# Fitting a nanobody to a helical patch on a DUF86 protein

A mostly helical surface that mixes oily side chains with scattered polar groups poses a chemical problem: a binder has to cover the nonpolar parts closely without leaving buried charges or hydrogen-bonding groups unpaired. Here that surface belonged to a DUF86 domain-containing protein, possibly just one domain of it, and the binder was a 125-residue nanobody.

Target sequence: MSREYNLYLRDILEAIGRINRYTRGMNYEEFLANDLVQGGVIRNLMVIGEAVKLIPEPLKCEHADISWRKIAGMRDILIHAYFGIHNEII

Starting nanobody: QVQLVESGGGSVQAGGSLRLSCAASGTNFIILVAGWFRQAPGKEREGVAALSSNGGSTYYADSVKGRFTVSLDNAKNTVYLQMNSLKPEDTALYYCAALIWERIGPGTYTYNPYWGQGTQVTVSA

Every structure and every effect on binding described here was computed, not measured. Residues are numbered sequentially along each chain, without an antibody numbering scheme. Substitutions were always in the nanobody, and each mutant was built from and compared with the baseline, the best design up to that point.

## 1. V33I, L99E and P113N

In CDR1, V33 lay against target I77 and L78. In CDR3, L99 touched target M74 and L78, and P113 touched K70 and G73. Predicted affinity fell sharply, and no reliable pose emerged. Burying a carboxylate against methionine and leucine was a plausible cause, although the three substitutions were not separated.

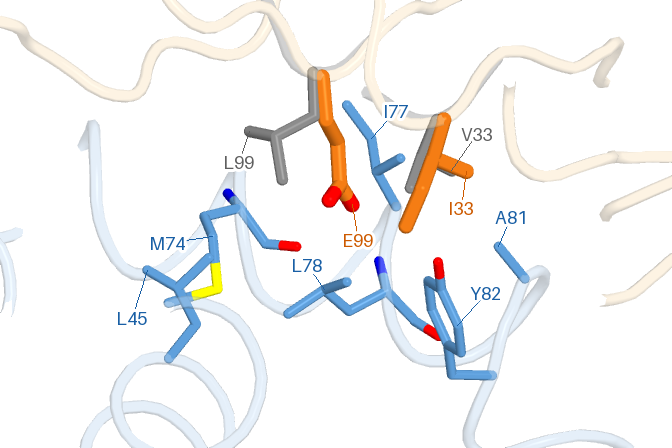
V33I and L99E laid onto the earlier design's pose near target M74, I77 and L78, with old side chains gray, new ones orange and target residues blue. The close-ups each come from a single predicted structure, whose polar contacts are dashed; the text goes by what most predictions agree on, which may be fewer bonds.

## 2. Y59N and W101M

Y59 in CDR2 rested on target H80, while W101 in CDR3 covered target I19, T23 and F31. The mutant outperformed the baseline in silico and replaced it.

N59 now lay against target G84 and I85, and M101 kept the F31 contact. Target Y28 gained backbone hydrogen bonds with binder M101, N28 and R103, and binder S53 bonded to target Q38, though Y109 and Y111 gave up some packing. Smaller side chains may have let the loops settle differently, but neither substitution could be credited alone.

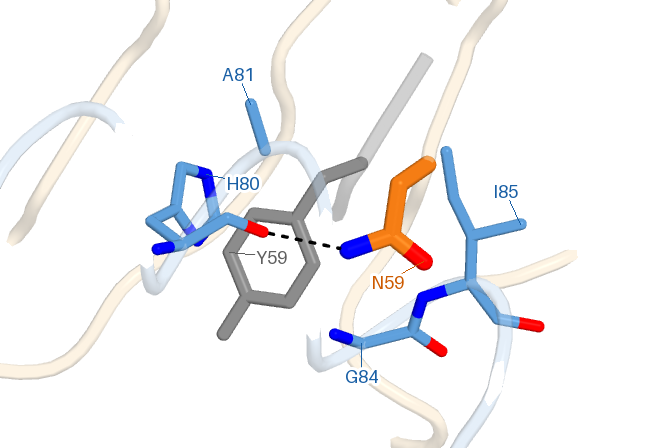
Y59N with target H80, A81, G84 and I85.

## 3. N112E

N112 in CDR3 touched target K70 and hydrogen-bonded to it. Computed binding was essentially unchanged, and the baseline kept its asparagine. E112 formed a salt bridge with the same lysine. Trading one polar interaction for another probably brought little net gain, since charged groups are costly to pull out of water.

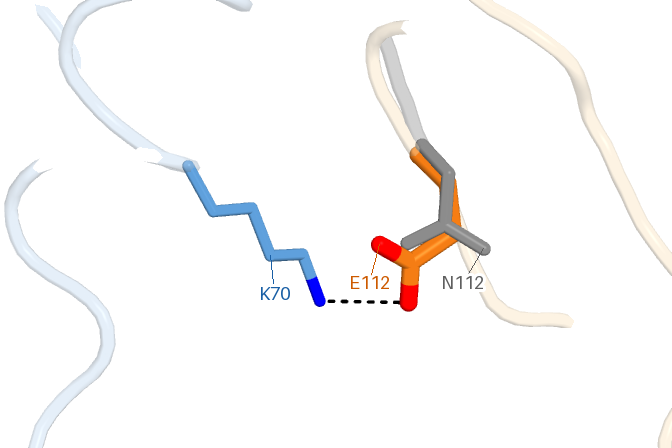
N112E beside target K70.

## 4. L32R

The binder's L32, in CDR1, sat against target F31 and I42. With arginine there, computed binding went down steeply, and the complex could not be modelled with confidence. This single substitution suggested that the nonpolar patch had little tolerance for a long, charged side chain.

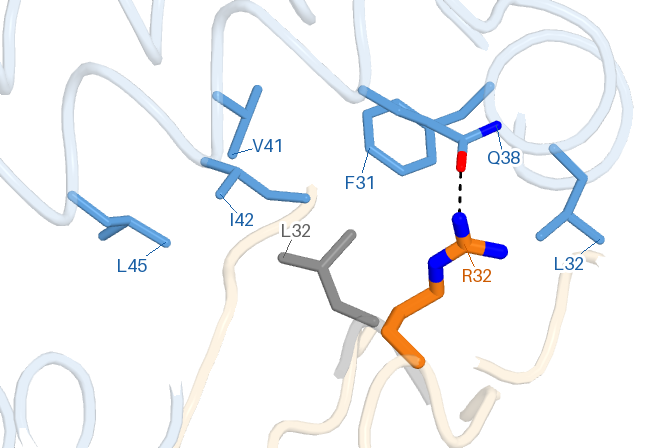
Binder L32R among target F31, Q38, V41, I42 and L45.

## 5. N59Y and M101R

N59 contacted target G84 and I85, while M101 touched target F31 and made a backbone hydrogen bond with Y28. The pair was far inferior by the score.

The restored tyrosine lay on target H80 and A81. R101 still reached F31, but the backbone bonds from binder positions 28, 101 and 103 to target Y28 disappeared. Their loss may have mattered most, though either substitution could have contributed.

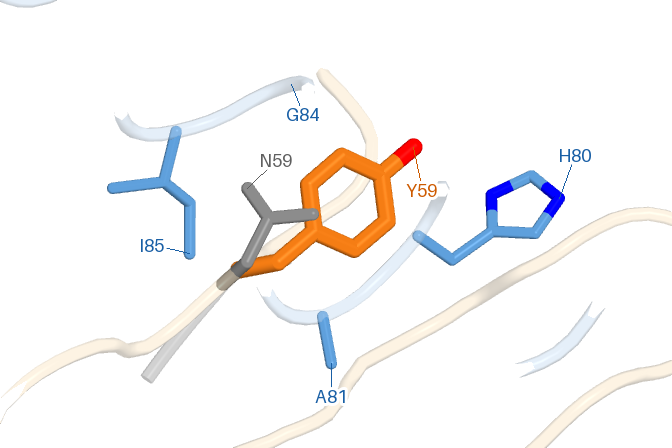
N59Y with target H80, A81, G84 and I85.

## 6. P113F

P113, near the end of CDR3, rested on target K70, G73 and M74. Predicted affinity rose, and F113 was carried forward.

The phenyl ring kept all three partners and added target I77. Binder M101 also gained packing against target Y28, while the S53 bond to target Q38 and the A97 contact with I77 were lost. Glycine leaves an opening on a helix face, and a broad nonpolar ring probably covered the area around G73 better than proline had.

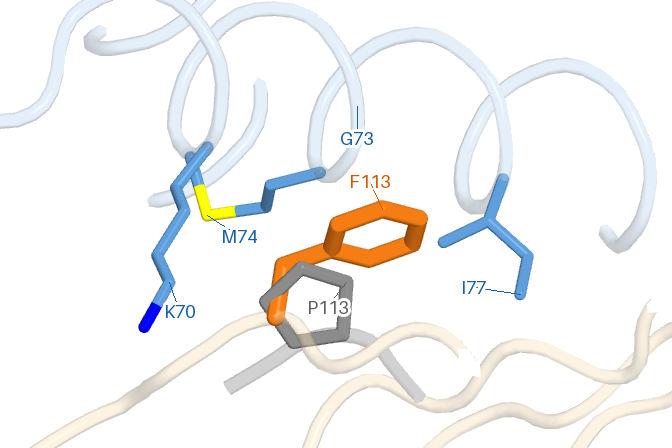
P113F against target K70, G73, M74 and I77.

## 7. I30P and A34L

In CDR1, I30 nestled against the target's Y28, F31 and L32, whereas A34 only grazed target I77. The mutant underperformed badly in silico and gave no dependable pose. Proline may have distorted the loop, or leucine may have crowded the space that alanine occupied.

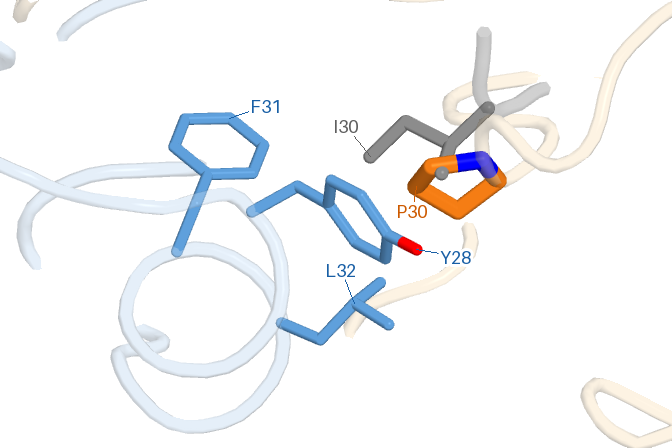
I30P beside the target's Y28, F31 and L32.

## 8. L51Y, E102M and F113I

L51 in CDR2 brushed target A81, E102 in CDR3 brushed target Y28, and F113 spanned target K70, G73, M74 and I77. Computed binding went down.

I113 no longer reached M74, Y51 had no steady partner, and M102 remained peripheral. Binder S57 lost its contacts with target A81 and Y82, although S52 and N54 gained others. Reduced coverage at 113 and a shifted CDR2 were both possible causes.

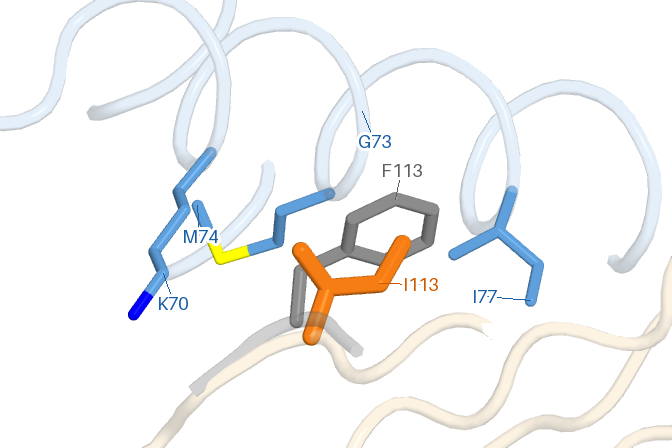
F113I with target K70, G73, M74 and I77.

## 9. L32I, G35A and L51V

Binder L32 lay on target F31, while G35 and L51 made only glancing contact with target I77 and A81, respectively. Predicted affinity fell a long way.

I32 left F31 and merely skimmed target I42, A35 packed against I77, and V51 had no lasting contact. Binder S57 again let go of target A81 and Y82. That had now happened with both replacements of L51, hinting that this leucine supported CDR2, though the lost F31 contact could also have explained the drop.

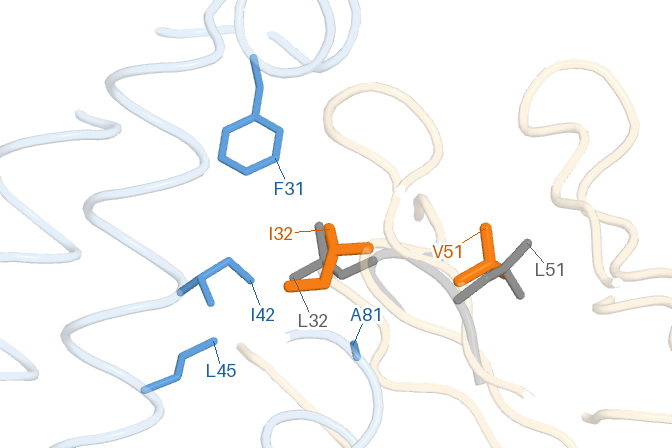
Binder L32I and L51V with target F31, I42, L45 and A81.

## 10. L32I, A50F and F113Y

Binder L32 touched target F31, A50 in CDR2 sat against target H80 and A81, and F113 covered the patch around target G73. This combination was much inferior by the score, with no trustworthy pose. A ring in place of the closely packed A50 methyl could have caused a clash, but the other two substitutions were suspects as well.

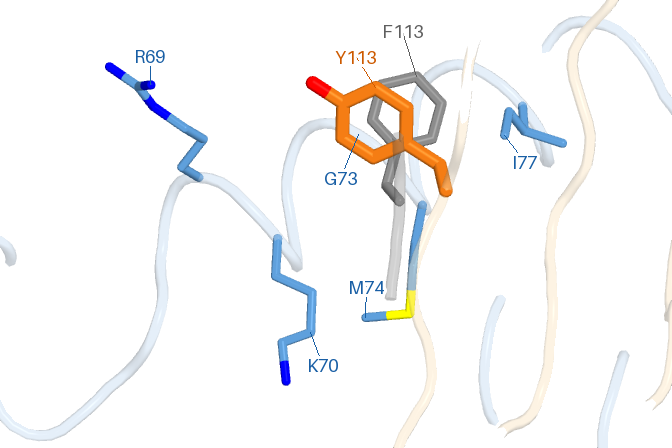
F113Y near target R69, K70, G73, M74 and I77.

## 11. A98D, Y111G and F113W

Within CDR3, A98 grazed target I77, Y111 lay across target I19, V41 and L45, and F113 contacted target K70, G73, M74 and I77. Computed binding dropped heavily, and the model found no convincing arrangement. Removing the Y111 ring probably sacrificed substantial nonpolar packing, while the added charge and the bulkier tryptophan may have compounded the loss.

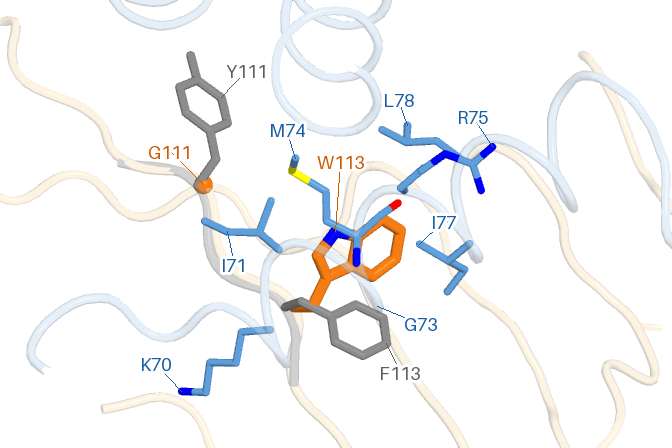
F113W and Y111G laid onto the earlier design's pose, with target K70, G73, M74, I77 and L78.

## 12. I30S, R103Q and F113Y

I30 touched the target's Y28, F31 and L32, R103 made a backbone hydrogen bond with target Y28, and F113 lay over target G73 and its neighbors. The mutant underperformed by a wide margin in silico, and its pose was unresolved. Serine would have offered little cover for the nonpolar cluster. Both mutants carrying F113Y fared poorly, but neither tested it alone.

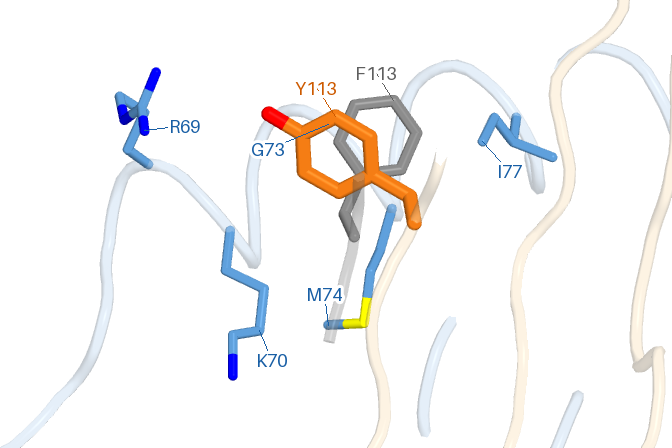
F113Y with target R69, K70, G73, M74 and I77.

## 13. S57T and G107I

S57 in CDR2 hydrogen-bonded to the backbone of target A81 and touched Y82. G107 in CDR3 skimmed the target from T23 to M26. Predicted affinity fell steeply.

T57 kept the hydrogen bond but lost Y82, and I107 met target G25. Binder M101 and R103 lost their backbone bonds to target Y28, although I30 gained one. Replacing a flexible glycine with a branched residue may have reshaped CDR3.

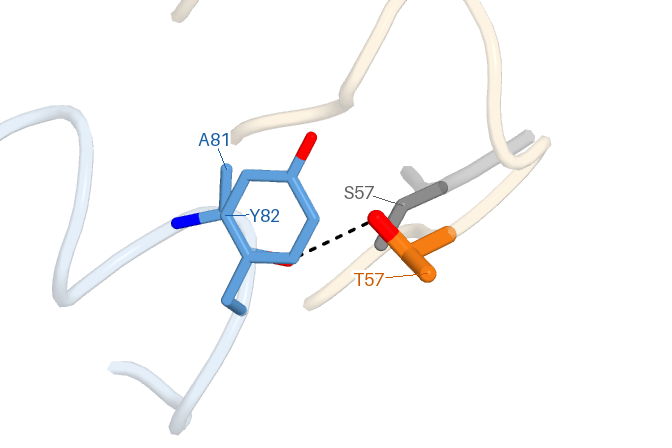
S57T beside target A81 and Y82.

## 14. N54L, I100A and N112E

N54 in CDR2 hydrogen-bonded to target Q38, while neither I100 nor N112 had a steady target contact in this baseline. The mutant was superior by the score, and all three substitutions were kept.

L54 packed against target F31, Q38 and I42, E112 formed a salt bridge with target K70, and A100 stayed clear of the target. Binder S52 gained a hydrogen bond to target Y82, while S57 stopped packing on that ring. Leucine's added nonpolar contact was an appealing explanation, since N112E alone had been neutral on an earlier baseline, but it was not isolated.

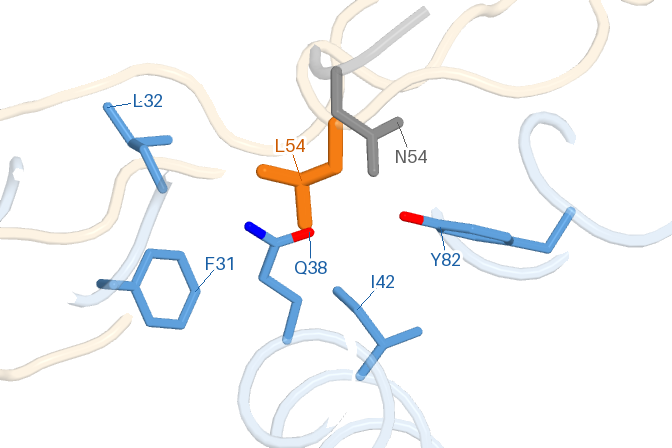
N54L among the target's F31, L32, Q38, I42 and Y82.

## 15. A50Y and R103I

A50 sat against target H80 and A81, and R103 both touched target Y28 and made a backbone hydrogen bond with it. Computed binding went far down, leaving no credible pose. As with A50F, an aromatic ring probably needed more room than the site offered, although R103I may also have disturbed the loop.

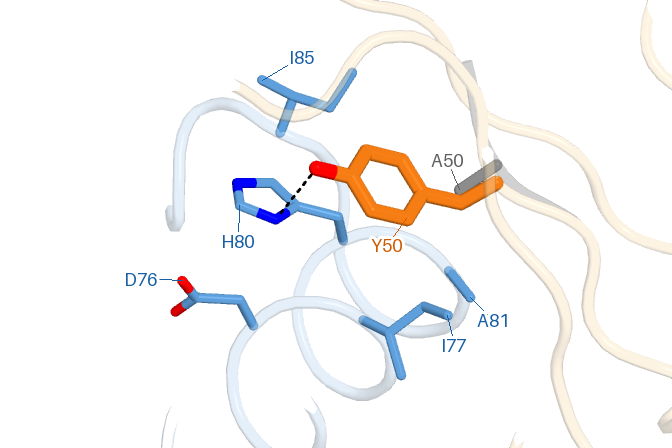
A50Y near target D76, I77, H80, A81 and I85.

## 16. S52T and A98Y

S52 touched target Y82 and hydrogen-bonded to it, while A98 was only in light contact with target I77. The mutant underperformed in silico and was set aside.

T52 packed against target A81 and Y82 without the hydrogen bond, Y98 still only grazed I77, and binder L54 lost target I42. Threonine's extra methyl may have nudged CDR2, though an indirect effect of the tyrosine was also possible.

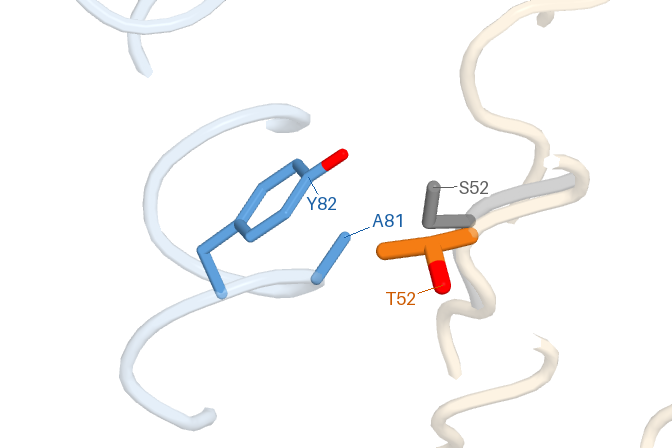
S52T beside target A81 and Y82.

## What the target wants from a binder

The best design was mutant 14, carrying N54L, Y59N, I100A, W101M, N112E and P113F. It far outperformed the starting nanobody in silico, and its interface was predicted with confidence.

Final nanobody: QVQLVESGGGSVQAGGSLRLSCAASGTNFIILVAGWFRQAPGKEREGVAALSSLGGSTNYADSVKGRFTVSLDNAKNTVYLQMNSLKPEDTALYYCAALAMERIGPGTYTYEFYWGQGTQVTVSA

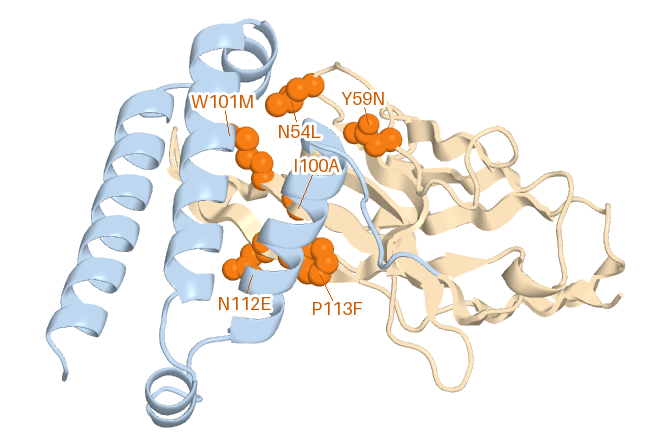
The final complex, with the target pale blue, the binder pale orange and the side chains that differ from the start as orange spheres.

The predictions favored nonpolar cover on two areas. Around target Y28, F31 and I42, it came from binder I30, L32, L54 and M101. Along the helix bearing target G73, M74, I77 and L78, it came from binder V33, L99 and F113, with phenylalanine the only gain shown by a single substitution. Binder Y111 added an aromatic ring against target I19, V41 and L45.

Near target H80, A81 and Y82, the predictions favored small side chains: alanine at binder position 50, serine at 52 and asparagine at 59, which in the final model hydrogen-bonded to the H80 and A81 backbone. They also favored keeping the backbone bonds from binder 28, 101 and 103 to target Y28. The salt bridge from binder E112 to target K70 was acceptable but showed no benefit on its own.

The clearest thing to avoid was arginine at binder position 32. On weaker evidence from combined substitutions, the predictions also disfavored charge at 99 or 101, rings at 50, stripping nonpolar bulk from 30 or 111, and replacing L51 or G107, which may have helped shape their loops.